Interviewer: The target is DNA-directed RNA polymerase subunit Rpo11 from a Thermoprotei archaeon.

Target sequence: MKIRILERNERSMKFEVIGEGHTFCNLLRDFLIRNPDVEFAAYRIDHPLVSNPIFYLRTKESKPEDALKKAAEEIIKALEVFKSNFMKILKQSE

Starting minibinder: LLYFLVHNGLMSPEDQKSLLSSMDSMMDKMSAFIDIIDFIMAGEEEVTAEEGREFRARRLAAQ

Backbone model:
């Protein structure tokens, strides 16, 4: 994964997500919009086979970078919980 | 839903392994994304406040 910054301001950020697609970007967007400080978050992939996602983020008060980290940290925690619960289910079915 | 599928034998061992691998892969991607964002922020902070020794390898990896 590589990130290329296209635009960056105090409360907004536009970046390209190289090596990722809808799975990563949808998940990131969904957690961003849960944050009340996120005014909007969206992404697009112009040509899914050859183009990288372009991601857009605007925040109300915090830095966009802090909102991105918070969302990614929440995703990791959610996946850890999901994995732990799934492992318990697999153990019970033995 | 997962409880139902696994408990009734509707999810193969291959599907179980694939799901676990996909979750691990996504956690790794989010961790790498955090590292890239920290590199970007440390670059600003290194110019204005201090050096982030632990981020130098990550700065090179983000190139």
């Amino acid at each position: 994964m590589k990130i290329r910054i296209l635009e960056r301001n105090e409360r907004s950020m536009k970046f390209e997500v190289i090596g990722e697609g809808h799975t990563f970007c949808n998940l990131l967007r969904d957690f961003l919009i849960r944050n009340p400080d996120v005014e909007f978050a969206a992404y697009r992939i112009d040509h899914p086979l050859v183009s990288n996602p372009i991601f857009y983020l605007r925040t109300k008060e915090s830095k966009p970078e802090d909102a991105l980290k918070k969302a990614a940290e929440e995703i990791i925690k959610a996946l850890e919980v999901f994995k732990s619960n799934f492992m318990k289910i697999l153990k019970q079915s033995e | 839903l997962l409880y139902f599928l696994v408990h009734n034998g509707l999810m193969s061992p291959e599907d179980q392994k694939s799901l676990l691998s996909s979750m691990d892969s996504m956690m790794d991607k989010m961790s790498a994304f955090i590292d890239i964002i920290d590199f970007i922020m440390a670059g600003e902070e290194e110019v204005t406040a201090e050096e982030g020794r632990e981020f130098r390898a990550r700065r090179l990896a983000a190139q």

Designer: Every effect comes from structure prediction, so structures and outcomes alike are computed, not measured.

Interviewer: Do the binder changes L20K, S31K and F33N weaken binding?

Designer: Yes, greatly, in the prediction. In the binder's second helix, F33 fills a hydrophobic pocket of target M1, I3, F15, F24, L28 and L68; small, polar N33 reaches only F24. Binder K20 loses target K83 and F86, while K31 leans on target I76. I suspect the emptied pocket, though no change is isolated.

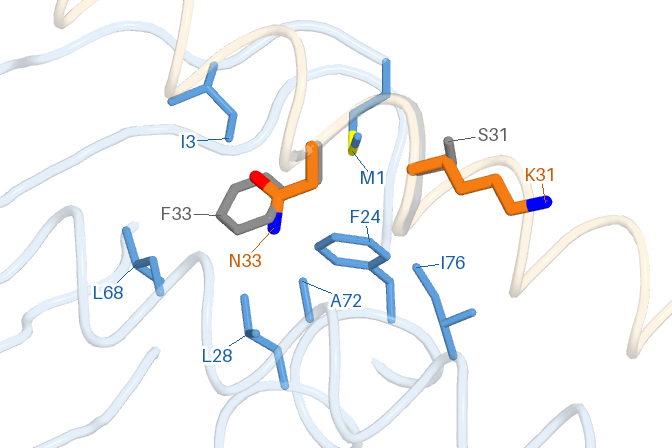
F33N and S31K near target F24, L28 and I76, with old side chains gray, new ones orange and target residues blue. Each close-up shows one of several predicted models, with close polar atoms joined by dashes; the description keeps to bonds found in a majority of the models.

Interviewer: Is the M23T, E45D mutant worth pursuing?

Designer: Not for binding, which is predicted to be about the same. The shorter binder T23 trades target K83 for L79 and keeps F82. Loop position 45 has no lasting target contact either way.

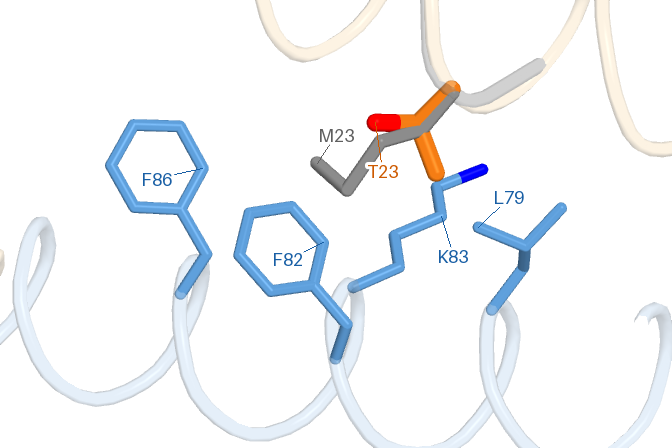
M23T beside target L79, F82 and K83.

Interviewer: How does M23T with I37M affect the bound state?

Designer: The modelled state is essentially unaltered. Binder T23 touches only target L79. Flexible M37 leaves target E65, keeps K69 and reaches hydrophobic I3 and L68, without evident gain. The starting design remains the incumbent.

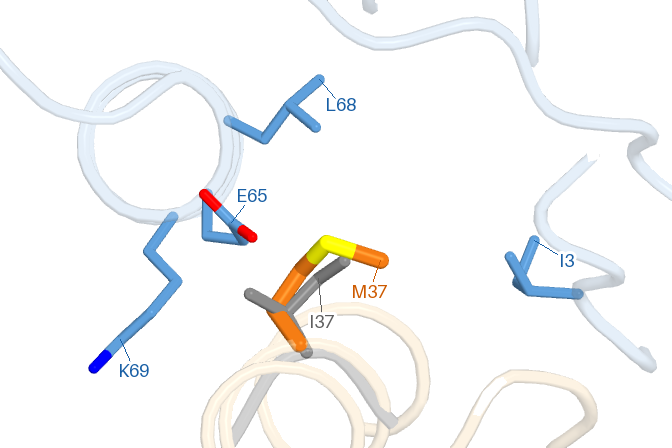
I37M among target I3, E65, L68 and K69.

Interviewer: Do M26V and F33W weaken binding?

Designer: Yes, the predicted loss is large. Binder V26 keeps target L79 but loses T23, F24 and L27. W33 retains every pocket contact and adds target A72, yet binder K29 and M30 each lose a contact. The bigger ring may crowd the site, or valine may be too short.

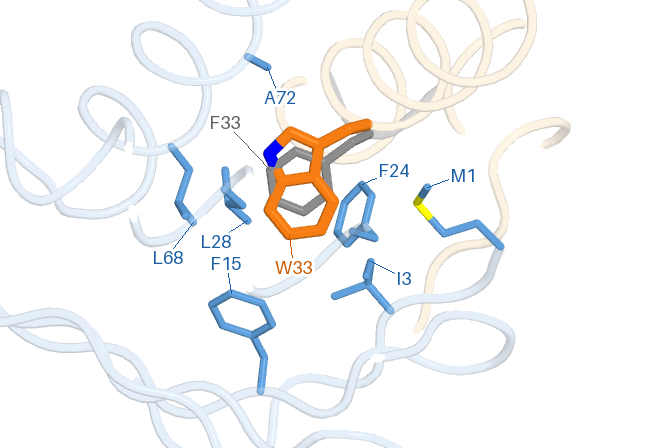
F33W amid target F15, F24, L28 and A72.

Interviewer: Is D15E with Q16R worth pursuing?

Designer: Not for binding; the prediction hardly moves. Binder position 15 stays clear of the target, and R16 lies against target F86 and L90 as glutamine does.

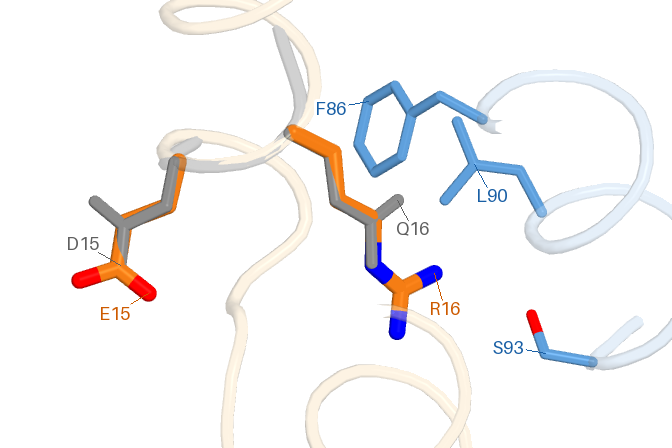
Q16R and D15E near target F86 and L90.

Interviewer: How would you characterise the impact of L2A, F33I and I34L?

Designer: The bound state is predicted to be destabilised. In the binder's first helix, A2 loses target F82. Binder I33 gains target A72 but misses F15, L28 and L68, while L34 adds K69. Isoleucine is hydrophobic, but apparently fills the pocket less fully.

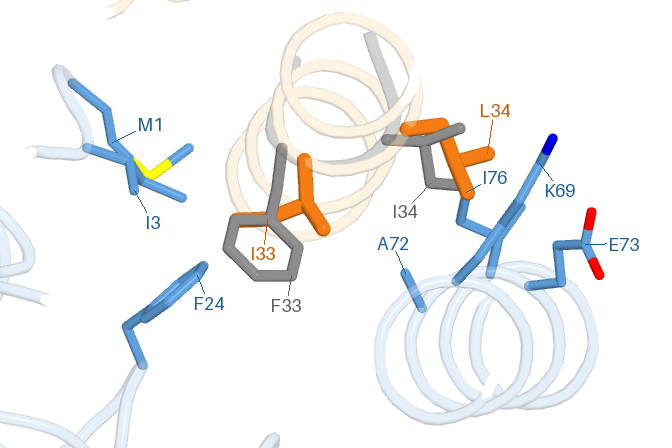
F33I and I34L near target I3, F24 and A72.

Interviewer: Do Y3F, L20F and I34D weaken binding?

Designer: Yes, according to the model. Binder F3 keeps target I89, and F20 adds L90. Binder D34 forms a salt bridge with target K69, but leaves A72 and sits near negatively charged E73. Repulsion and lost packing may outweigh the bridge.

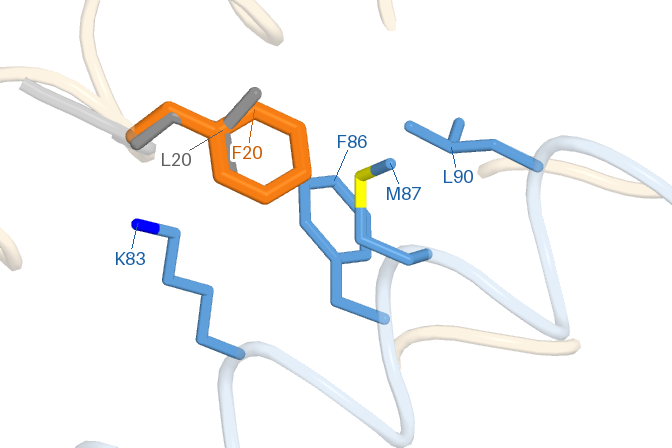
L20F beside target K83, F86, M87 and L90.

Interviewer: Is the M26E, M27R, I34T mutant worth pursuing?

Designer: No, it is predicted to bind worse. Binder E26 loses target F24, L27 and L79, and T34 only grazes A72, E73 and I76. Binder R27 pairs with target E80, but that probably cannot repay placing charge beside a hydrophobic surface.

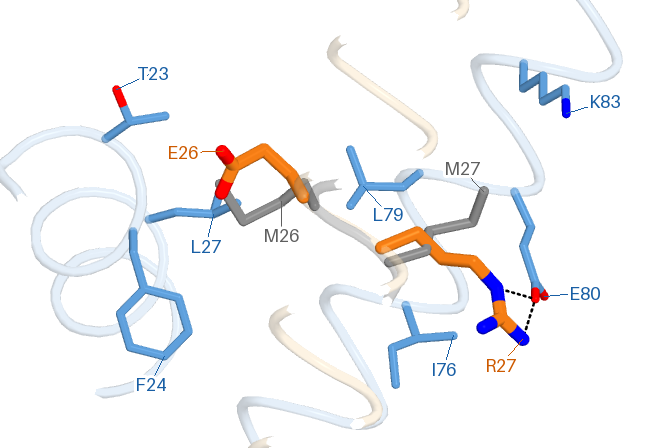
M27R and M26E near target F24, L27, L79 and E80.

Interviewer: What do M23Y, M27F and M41R do to the bound state?

Designer: They destabilise it in the model. Binder Y23 swaps target K83 for L79, and F27 adds I76. Near the second helix's end, R41 bridges to target D66 but approaches positive K69, which binder I37 stops touching. Repulsion or the bulky rings could be responsible.

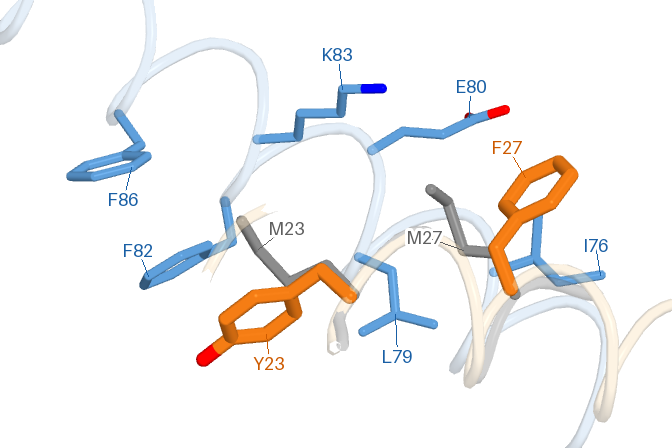
M27F and M23Y along target I76, L79 and F82.

Interviewer: Do L19W, I40W and M41K weaken binding?

Designer: Yes, that is the prediction. Binder W19 adds target F82, and W40 adds I3 and M13. Like arginine, K41 pairs with target D66 while nearing K69. Positive charge there is again a suspect, though the tryptophans could also matter.

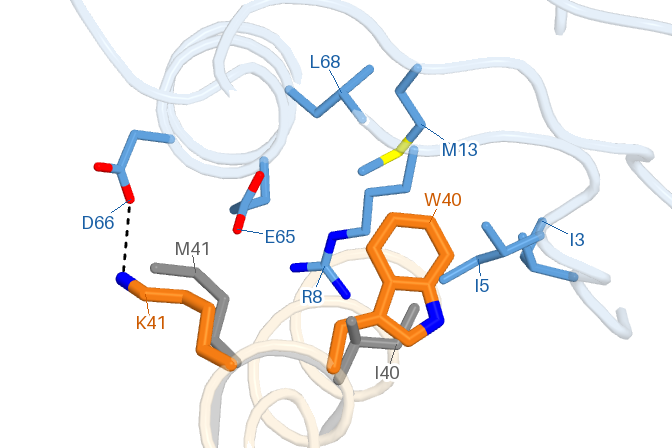
I40W and M41K near target I5, M13 and D66.

Interviewer: Is K29R with M41V worth pursuing?

Designer: Not for binding, which is computed as roughly unchanged. Binder R29 preserves the salt bridge to target E20, and uncharged V41 touches target E65 as methionine does. The starting design stays the incumbent.

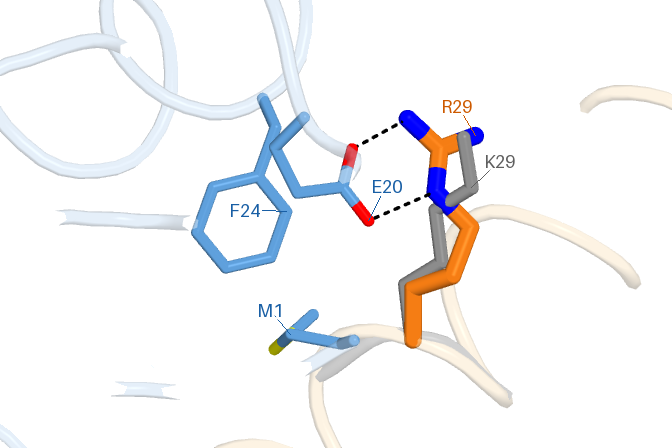
K29R beside target M1, E20 and F24.

Interviewer: How would you characterise M23T, I37M and M41E together?

Designer: The predicted bound state is stabilised. Since the first two changes were neutral as a pair, M41E appears decisive in this background. Binder E41 keeps target E65 and forms salt bridges with K63 and K69, apparently outweighing nearby negative D66. Binder E45 and E46 also reach target I5 and R4. All three changes enter the new incumbent.

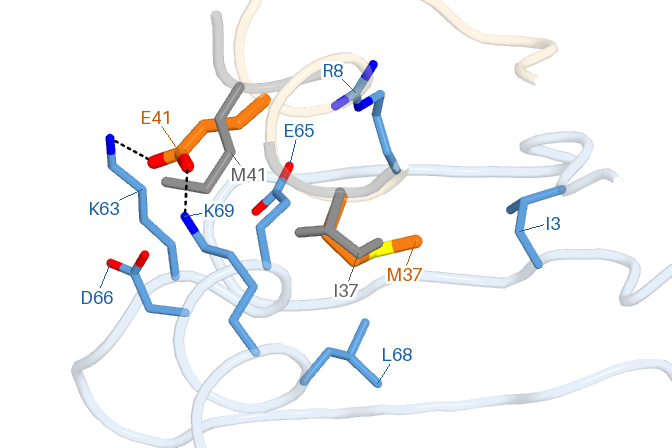
M41E and I37M near target K63, D66 and K69.

Interviewer: Do Y3Q and M30Y weaken binding relative to that incumbent?

Designer: No, predicted binding looks unaffected. Binder Q3 still meets target I89. Y30 keeps methionine's contacts with target F24, L27, A72, I75 and I76 and hydrogen-bonds to F24's backbone. Binder M26, however, loses target F24, L27 and L79, so gain and loss may cancel.

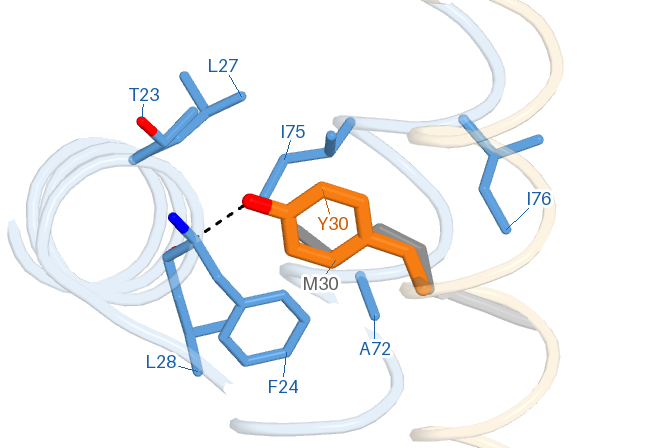
M30Y among target F24, L27, I75 and I76.

Interviewer: Is V6F with I36R worth pursuing?

Designer: No, its expected binding is worse. Binder F6 loses target L90 and R36 loses M1, while binder E45 gives up its backbone hydrogen bond to target I5. These larger side chains may unsettle the fit.

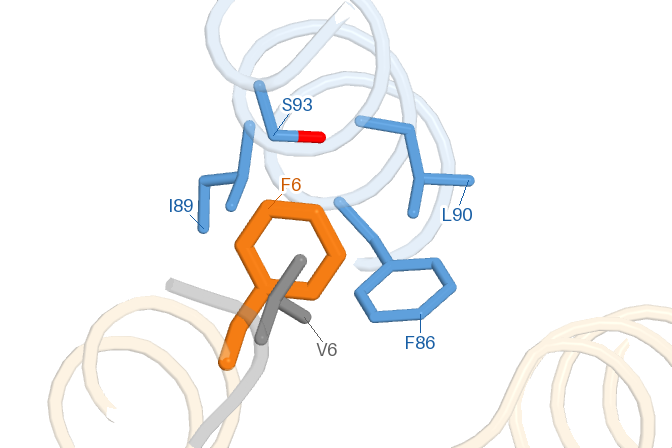
V6F beside target I89 and L90.

Interviewer: How do D38S and A49I affect the bound state?

Designer: It is destabilised in the prediction. Binder S38 cannot keep the salt bridge to target K69, a plausible cause. In the binder's third helix, I49 retains a backbone hydrogen bond to target M1 and adds side-chain contact, but binder I36 loses M1.

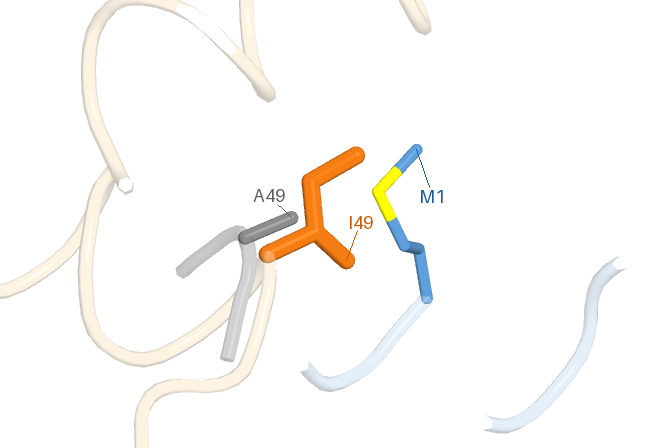
A49I beside target M1.

Interviewer: Do M11L and F33H weaken binding?

Designer: Yes, sharply, in the model. Binder loop residue 11 still touches target F86, whereas H33 loses target M1, I3 and F15. The smaller, more polar ring probably suits this oily pocket poorly.

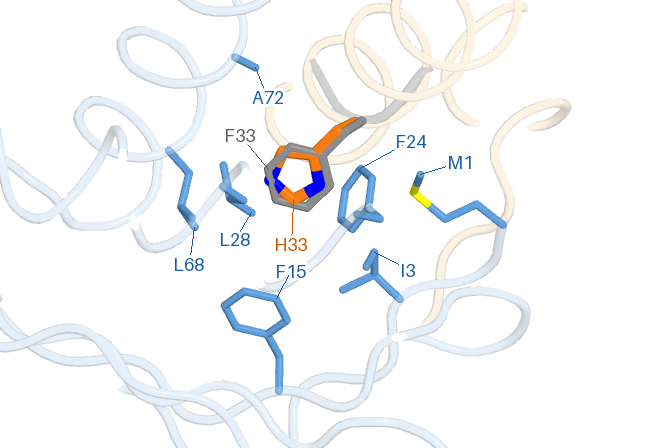
F33H amid target I3, F15, F24 and L68.

Interviewer: Is F39M with F55Y worth pursuing?

Designer: Yes, it is predicted to bind better, and becomes the incumbent. These positions, in the binder's second and third helices, make no lasting target contact before or after, so contacts do not explain the gain.

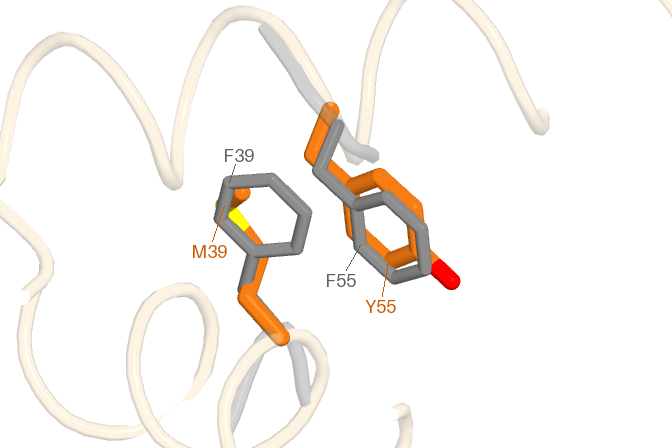
F39M and F55Y, with no target residue close enough to be drawn.

Interviewer: Which design is best overall?

Designer: That one, carrying M23T, I37M, F39M, M41E and F55Y. Its predicted binding is far better than the starting design's, with a confidently modelled interface.

Final sequence: LLYFLVHNGLMSPEDQKSLLSSTDSMMDKMSAFIDIMDMIEAGEEEVTAEEGREYRARRLAAQ

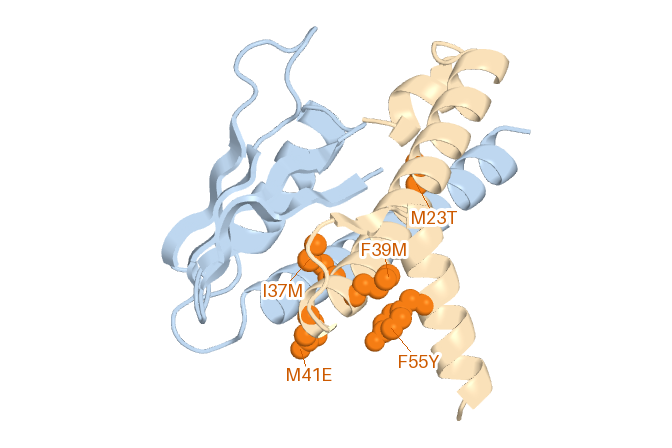
The final complex, with the target pale blue, the binder pale orange and side chains differing from the start as orange spheres.

Interviewer: What does this target want from a binder?

Designer: The predictions favor phenylalanine at binder position 33, in the pocket around target F15, F24 and L68; every mutant replacing it fares worse, though each carries other changes. They favor hydrophobic neighbours at binder 26, 30, 34, 36 and 37, and at 2, 6, 19 and 20 along target F82 through L90. Binder 23 tolerates threonine.

Charge belongs around that core: acidic binder 38 and 41 facing target K69, with 41 also reaching K63, binder D24 facing K83, and basic 29 facing E20. Keep the backbone pairing of binder 45 to 49 with target M1, I3 and I5. The predictions argue against positive charge at binder 41, polar replacements at 26, 33 and 34, and bulk added merely to make more contacts.